Researcher: The target is a bacterial HNH domain-containing protein: MTNNNNSILGYHSKYHSKPTNCQLCMRKISLTFHHLIPKKMHRRTFFRKTHTRDALNQGIWICRKCHSGLHKLFDEMTLAKQFNTLEKLKQNTAVQKHVTWVAKQKVTD

The starting antibody Fv, with heavy (HC) and light (LC) chains each numbered sequentially, is: VH: QVQLVQSGAEVKKPGASVKVSCKAFGYTFTDHFMHWVRQAPGQGLEWVGPIYLKDGDTKYAQKFQGRVTMTRDTSISTAYMELSRLRSDDTAVYYCARPVYSYKTGVSIVWGQGTMVTVSS VL: DIQMTQSPSSVSASVGDRVTIACRASQDIVIVLNWYQQRPGKAPQLLIYAADMLASGVPSRFSGSGSGTDFTLTINSLQPEDFATYYCQQDLDEPYTFGGGTKLEIK

Folding the sequences together gives this model.
């Protein structure tokens, strides 16, 4: 019988190639997945009509402090429209202020 | 260590076009945004728009939409800004600028030296 | 578009003075605000990013503060090289607009 936990059908591209380091602050620490177009925006007609399912599922692996900081700085529409690539995130001055602060924080086991 | 060198001054008549170049030295060209900013004589700074050098993605300030085109040639590490249907109020120094980011040391910006574009009849 | 309003448009001051320049955004920009210095005949230079972070090589007599819509650049103990024009800029939402500038002149 069915071991539905072996279903490849549920695997999304967002889970490929999890790195060892946070993609923003570079610390080796537990990582979370950040959709570059946040999941809440996937239901919006604009995003459904302008992006493939694979593009909507693209994301980055960042630590909790970096992830929380992005949502504190920007609402989800701004993230989806203005900061929808890793490079756009890295090249914002307020993101960089937050990221450099996070980079100095101690890593716990 | 990044240096931006712009093309020389231009004198143009109304209705013409101008294409300003900005060549980058000392860094991997494609993983950055390049911004264009202009300044009319005696006036403030005005953002024209950016280009992402890897894929050419651009977004222009609304007042330039339809008259400006930003491109790049990655084989020679050069960004371009072309402004068409020139008018006398397009007379300005045009700057390219590239932010440089380090997660350890923060943000700096490298500016080109500026290109004076004069539009006169 | 987010409008950036600077005040004053110019200020006269002496070497050693303390000067404060204001910048107001037309909507909440959190802390996404930069300050630039432009000396005559030169390209602008980044002074402060993210409201209060000094850019590399900027003297500690410069400081920035503010959040939301109201921001301040402060220069303590003015030096001769500080006589220049200062611009604020938001980089939250495109177009990344500048303030109109504040010219700091020697008295």
């Amino acid at each position: 019988m069915t071991n539905n936990n072996n279903s490849i059908l549920g695997y999304h591209s967002k889970y490929h190639s999890k790195p060892t380091n946070c993609q923003l602050c570079m610390r080796k620490i537990s990582l979370t997945f950040h959709h570059l177009i946040p999941k809440k925006m996937h239901r919006r007609t604009f995003f459904r009509k302008t992006h493939t399912r694979d593009a909507l599922n693209q994301g980055i692996w960042i630590c909790r402090k970096c992830h929380s900081g992005l949502h504190k700085l920007f609402d989800e529409m701004t993230l989806a429209k203005q900061f929808n690539t890793l490079e756009k995130l890295k090249q914002n001055t307020a993101v960089q202020k937050h990221v450099t602060w996070v980079a100095k924080q101690k890593v716990t086991d | 260590q990044v240096q931006l060198v712009q093309s020389g001054a231009e004198v143009k008549k109304p209705g013409a076009s101008v294409k300003v170049s900005c060549k980058a030295f000392g860094y991997t060209f494609t993983d950055h945004f390049m911004h264009w900013v202009r300044q009319a004589p005696g006036q403030g700074l005005e953002w024209v728009g950016p280009i992402y050098l890897k894929d050419g993605d651009t977004k222009y300030a609304q007042k330039f939409q339809g008259r400006v085109t930003m491109t790049r040639d990655t084989s020679i590490s050069t960004a371009y800004m072309e402004l068409s249907r020139l008018r006398s109020d397009d007379t300005a120094v045009y700057y390219c600028a590239r932010p440089v980011y380090s997660y350890k040391t923060g943000v700096s910006i490298v500016w080109g030296q500026g290109t004076m574009v004069t539009v006169s009849s | 578009d987010i409008q950036m309003t600077q005040s004053p448009s110019s200020v006269s001051a002496s070497v050693g003075d303390r000067v404060t320049i204001a910048c107001r955004a037309s909507q909440d920009i959190v802390i996404v605000l930069n300050w630039y210095q432009q000396r005559p005949g030169k390209a602008p230079q980044l002074l402060i990013y993210a409201a209060d972070m000094l850019a590399s090589g900027v003297p500690s007599r410069f400081s920035g503060s503010g959040s939301g819509t109201d921001f301040t650049l402060t220069i303590n103990s003015l030096q001769p090289e500080d006589f220049a024009t200062y611009y604020c800029q938001q980089d939250l939402d495109e177009p990344y607009t500048f303030g109109g500038g504040t010219k700091l002149e020697i008295k």

Modeller: All structures and outcomes here are computed, and none is confirmed by experiment.

Researcher: The first step changes LC valine 30, which grazes target Leu73, to asparagine. Would predicted binding get stronger?

Modeller: Yes, it is predicted to strengthen, making this the incumbent, the design to build on. Asn30 rests against Leu73 and hydrogen-bonds to the backbone of target Lys72. That bond, impossible for valine's side chain, probably helps.

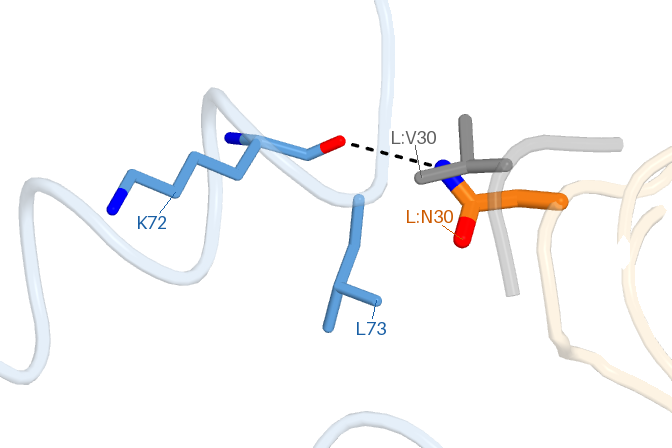
LC valine 30 to asparagine, with the old side chain gray, the new one orange, and target Lys72 and Leu73 blue. These views use one predicted model apiece and draw its polar contacts as dashes; the discussion ignores those that don't recur across predictions.

Researcher: LC asparagine 34 packs against target Thr93 and hydrogen-bonds to it. What affinity change is expected on mutation to alanine?

Modeller: A large predicted decrease, so the incumbent stays. No reliable binding pose emerges, plausibly because a methyl group cannot replace the amide's hydrogen bond.

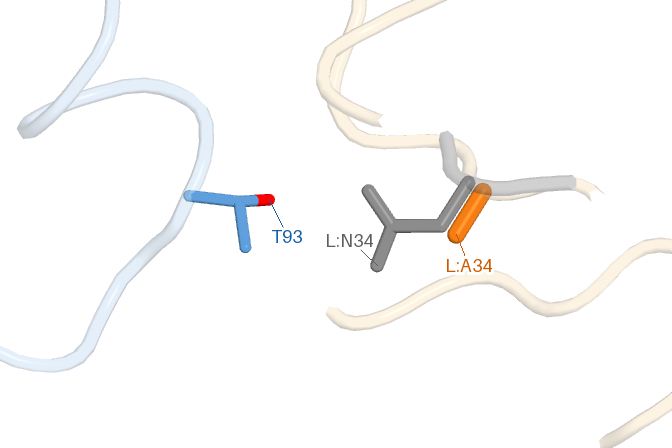
LC asparagine 34 to alanine, beside target Thr93.

Researcher: HC tyrosine 101 lies against target Gln91 and Gln96 and bonds to the Gln91 backbone. What is the impact of changing it to asparagine?

Modeller: Computed binding strength falls sharply, and tyrosine is kept. The antibody's placement becomes uncertain, which suggests that a small amide cannot supply the ring's broad packing surface.

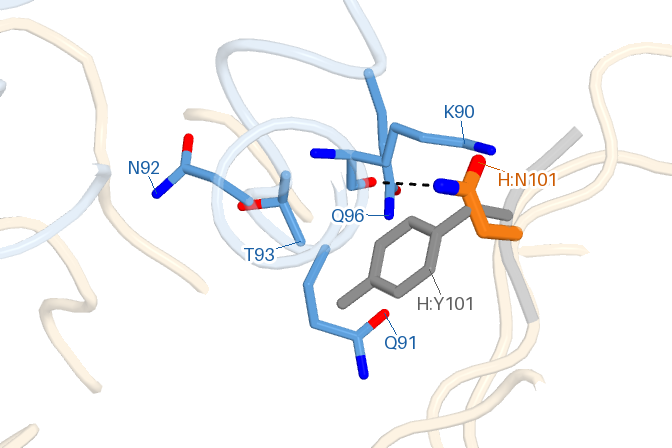
HC tyrosine 101 to asparagine, with target Lys90 through Thr93 and Gln96.

Researcher: Next come HC aspartate 31 to glycine and LC aspartate 91 to serine, together. Asp31 has no stable contact, while Asp91 bonds to target Asn92 and Thr93. Is the pair likely to hurt?

Modeller: Yes, it is predicted to hurt badly and is dropped. There is no dependable pose. Serine may be too short to hold Thr93, though neither mutation can be blamed alone.

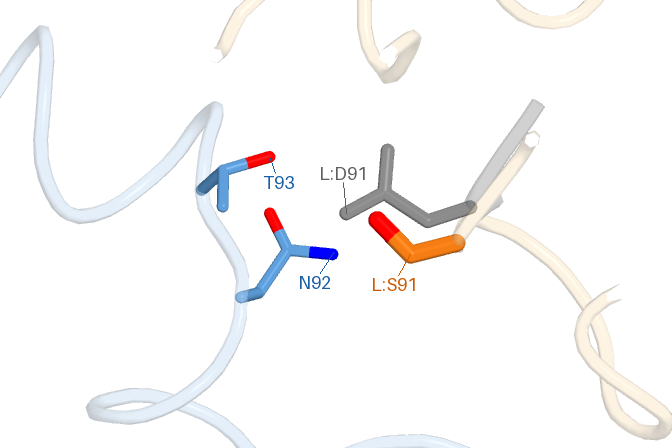
LC aspartate 91 to serine, with target Asn92 and Thr93.

Researcher: LC alanine 50 sits against target Ala94 and Lys97. Would you expect changing it to lysine to loosen the hold?

Modeller: Yes, the modelled hold loosens greatly, so alanine stays. The resulting pose is unreliable. A long, positive side chain probably crowds this spot and repels Lys97.

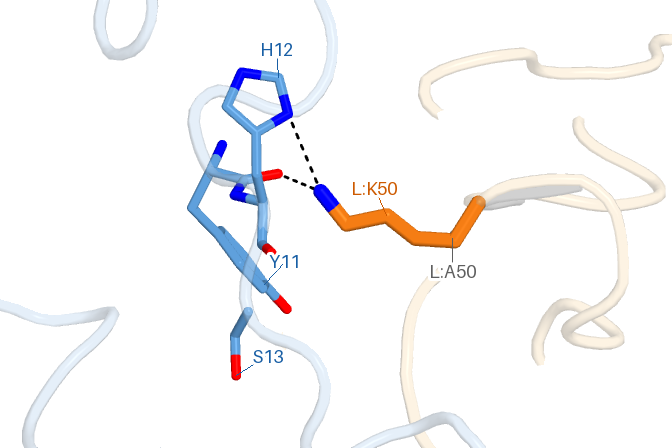
LC alanine 50 to lysine, with the earlier binder overlaid on the new pose and target Tyr11, His12 and Ser13 drawn.

Researcher: LC methionine 53 also leans on target Lys97. If it were mutated to leucine, would predicted binding get stronger?

Modeller: No, it is predicted to be far weaker, and the incumbent stands. No convincing pose forms. Branched leucine may fit less easily than flexible methionine, but the contacts do not explain so large a loss.

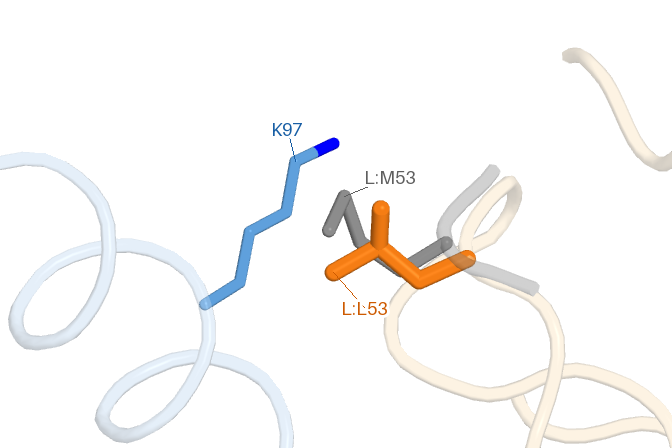
LC methionine 53 to leucine, beside target Lys97.

Researcher: Now LC methionine 53 to serine is paired with LC aspartate 91 to asparagine. The methionine touches target Lys97, and the aspartate bonds to target Asn92 and Thr93. What is the expected affinity change?

Modeller: A predicted increase, and both mutations join the incumbent. Ser53 only brushes Lys97. Asn91 keeps its backbone bond to Asn92 and one bond to Thr93. Elsewhere, LC Glu94 gains a backbone bond to target Gln82, while HC Tyr101 loses its bond to target Gln91. A neutral amide may be easier to bury than aspartate, but the two mutations' effects cannot be separated.

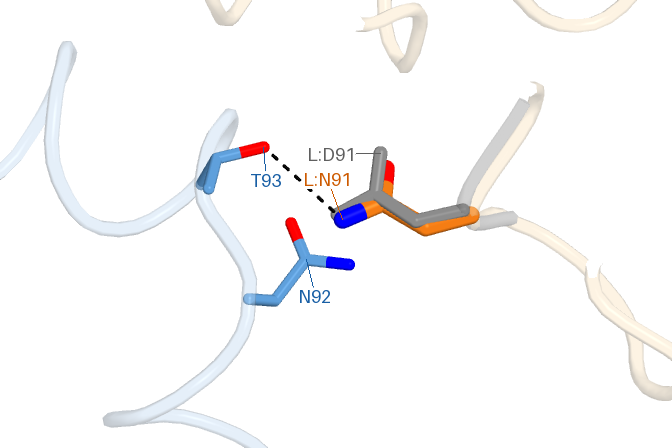
LC aspartate 91 to asparagine, with target Asn92 and Thr93.

Researcher: HC threonine 105 makes no consistent contact with the target. What is the impact of changing it to alanine?

Modeller: Computed binding strength is essentially unaffected, and threonine stays. Alanine makes no lasting contact either, which probably explains the indifference.

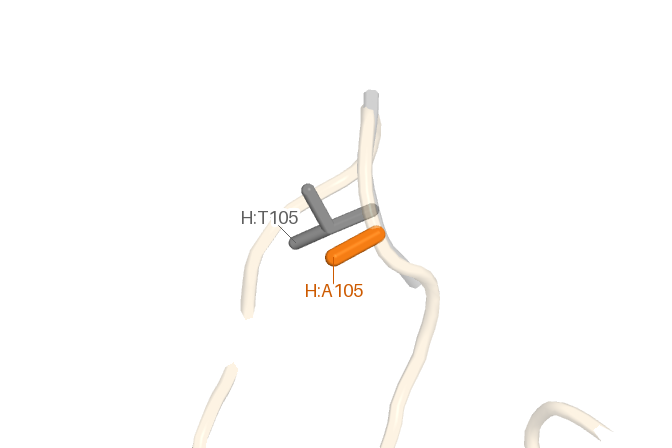
HC threonine 105 to alanine, with no target residue near enough to draw.

Researcher: LC aspartate 93 hydrogen-bonds to target Gln82. Is mutation to serine likely to hurt?

Modeller: No, the predicted interaction is about the same, so the incumbent is unchanged. Serine also bonds to Gln82, suggesting that this contact needs a polar group but no charge.

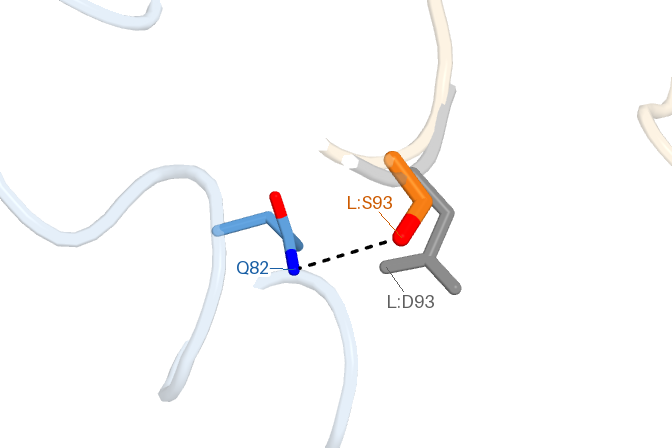
LC aspartate 93 to serine, beside target Gln82.

Researcher: LC asparagine 91 bonds to target Asn92 and Thr93. Would you expect changing it to glycine to loosen the hold?

Modeller: Yes, the modelled hold is far looser, and asparagine stays. Glycine keeps the backbone bond to Asn92 but loses the bond to Thr93, so that side-chain contact appears important. Added loop flexibility may also cost something.

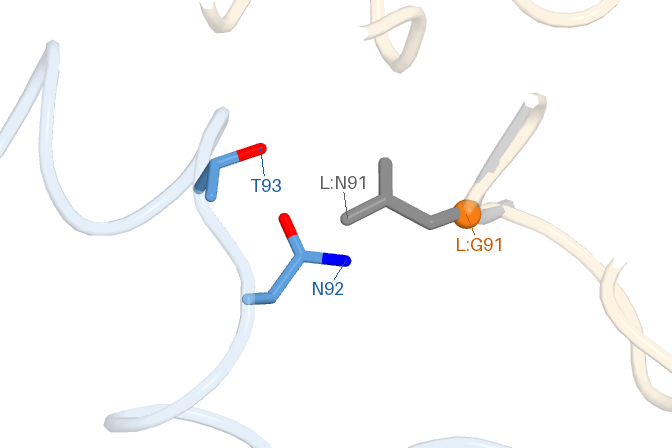
LC asparagine 91 to glycine, with target Asn92 and Thr93.

Researcher: LC leucine 92 nestles against target Phe74. If it were changed to serine, would predicted binding strengthen?

Modeller: No, predicted binding weakens greatly, so leucine is retained. Serine merely skims target Phe74, Thr78, Gln82 and Phe83, and LC Asp93 loses its bond to Gln82. LC Val32 picks up contact with Phe74, but that ring seems to need leucine's hydrophobic bulk.

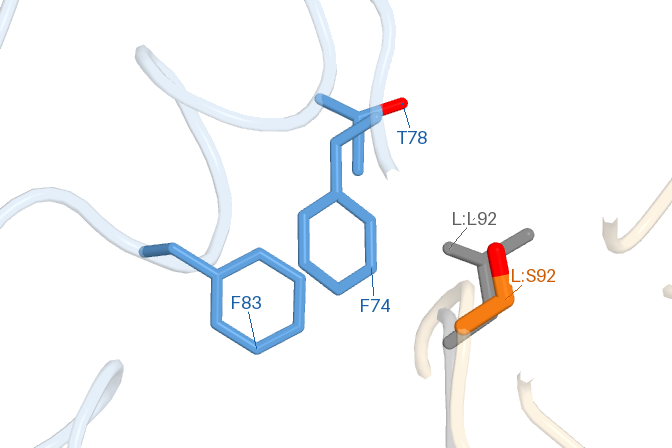
LC leucine 92 to serine, with target Phe74, Thr78 and Phe83.

Researcher: HC phenylalanine 33 lies across target Glu87, Lys88 and Gln91. What affinity change is expected on mutation to glutamine?

Modeller: A predicted decrease, leaving the incumbent in place. Of those three contacts glutamine keeps only Gln91, and HC His35 loses its bond to that residue. The ring probably covers the carbon stretches of these long polar side chains better.

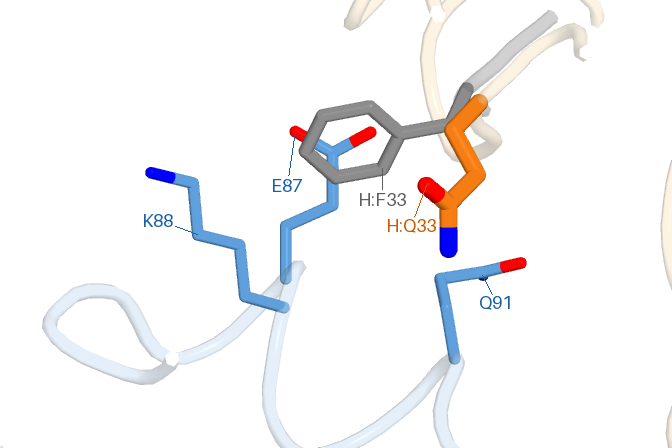
HC phenylalanine 33 to glutamine, with target Glu87, Lys88 and Gln91.

Researcher: HC proline 99 only just reaches target Gln91. What is the impact of changing it to asparagine?

Modeller: Computed binding strength increases, giving a new incumbent. Asn99 packs against Gln91 and hydrogen-bonds to target Gln96. HC Tyr101 trades its packing against target Lys90 and Gln91 for a bond to target Thr100. The amide likely suits this glutamine-rich patch, and removing proline may let the loop adjust.

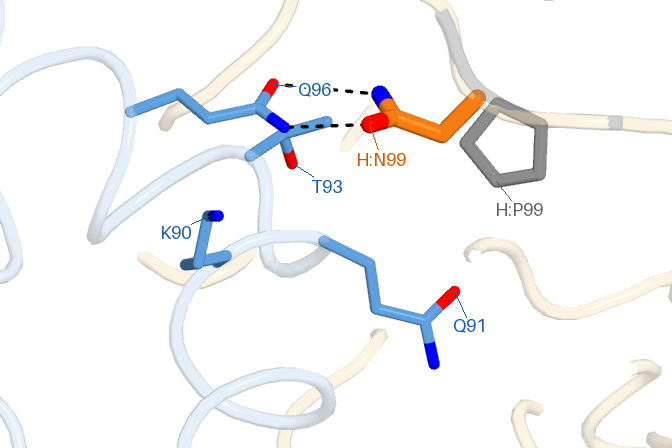
HC proline 99 to asparagine, with target Lys90, Gln91, Thr93 and Gln96.

Researcher: LC serine 53 has only a glancing contact with target Lys97. Is mutation to glutamine likely to hurt?

Modeller: No, the predicted interaction hardly changes, and serine stays. Glutamine packs more fully against Lys97, so extra contact here apparently adds little.

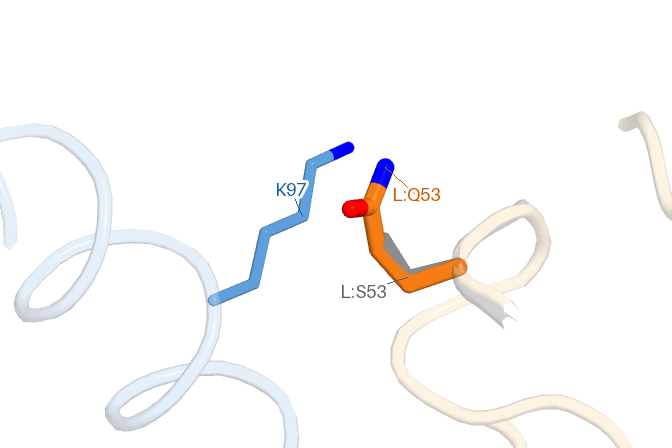
LC serine 53 to glutamine, beside target Lys97.

Researcher: This step combines HC phenylalanine 33 to glutamine with LC asparagine 30 to tyrosine. Phe33 covers target Glu87, Lys88 and Gln91, and Asn30 bonds to the backbone of target Lys72. Would you expect a looser hold?

Modeller: Yes, the modelled hold loosens, and neither is kept. Gln33 packs and bonds only with Gln91. Tyr30 gives up the Lys72 bond, but packs against target Phe74 and Thr78 and bonds to target Asp75 and Thr78. Gln33 is unfavorable alone in an earlier step, so it may drive this loss, while tyrosine's own effect remains unknown.

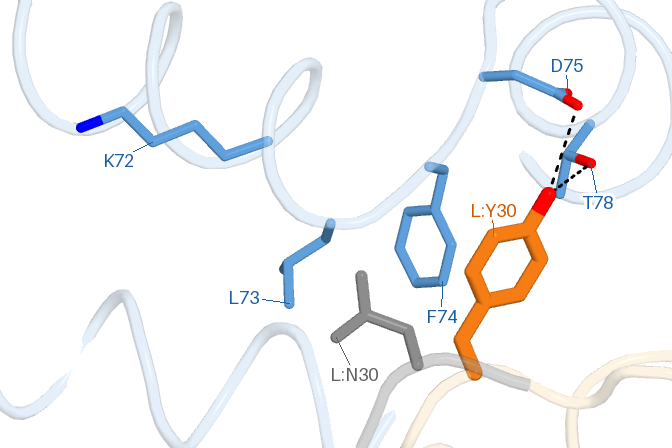
LC asparagine 30 to tyrosine, with target Lys72 through Asp75 and Thr78.

Researcher: Which design ranks best overall?

Modeller: The one combining LC valine 30 to asparagine, LC methionine 53 to serine, LC aspartate 91 to asparagine and HC proline 99 to asparagine. It is predicted to bind far better than the start, with a confidently modelled interface.

Its sequence is: VH: QVQLVQSGAEVKKPGASVKVSCKAFGYTFTDHFMHWVRQAPGQGLEWVGPIYLKDGDTKYAQKFQGRVTMTRDTSISTAYMELSRLRSDDTAVYYCARNVYSYKTGVSIVWGQGTMVTVSS VL: DIQMTQSPSSVSASVGDRVTIACRASQDINIVLNWYQQRPGKAPQLLIYAADSLASGVPSRFSGSGSGTDFTLTINSLQPEDFATYYCQQNLDEPYTFGGGTKLEIK

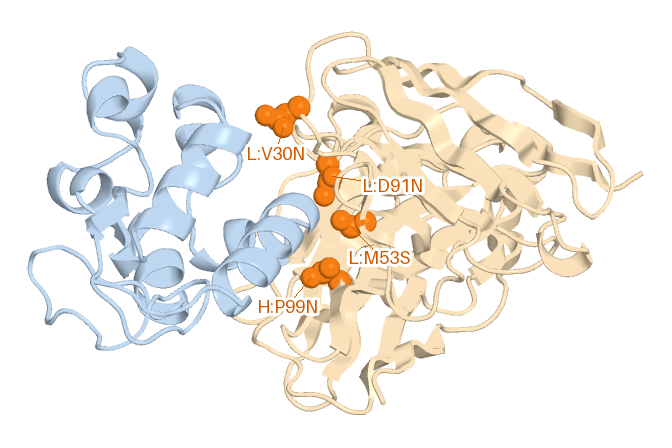
The whole final complex, with the target pale blue, the binder pale orange and side chains that differ from the start as orange spheres.

Researcher: What does this target want from a binder?

Modeller: The predictions favor neutral amides placed for hydrogen bonding: asparagines at LC 34 and LC 91 for target Thr93, at HC 99 for target Gln96, and at LC 30 for the backbone of target Lys72. Around these they favor substantial packing groups, with HC Phe33 across target Glu87, Lys88 and Gln91, HC Tyr101 against target Gln96, and LC Leu92 against target Phe74. A small alanine suits LC 50.

They tolerate alanine at HC 105, serine at LC 93, and serine or glutamine at LC 53. They argue against removing the bonds to target Thr93, swapping the packing groups for smaller polar ones, or placing lysine at LC 50 or leucine at LC 53.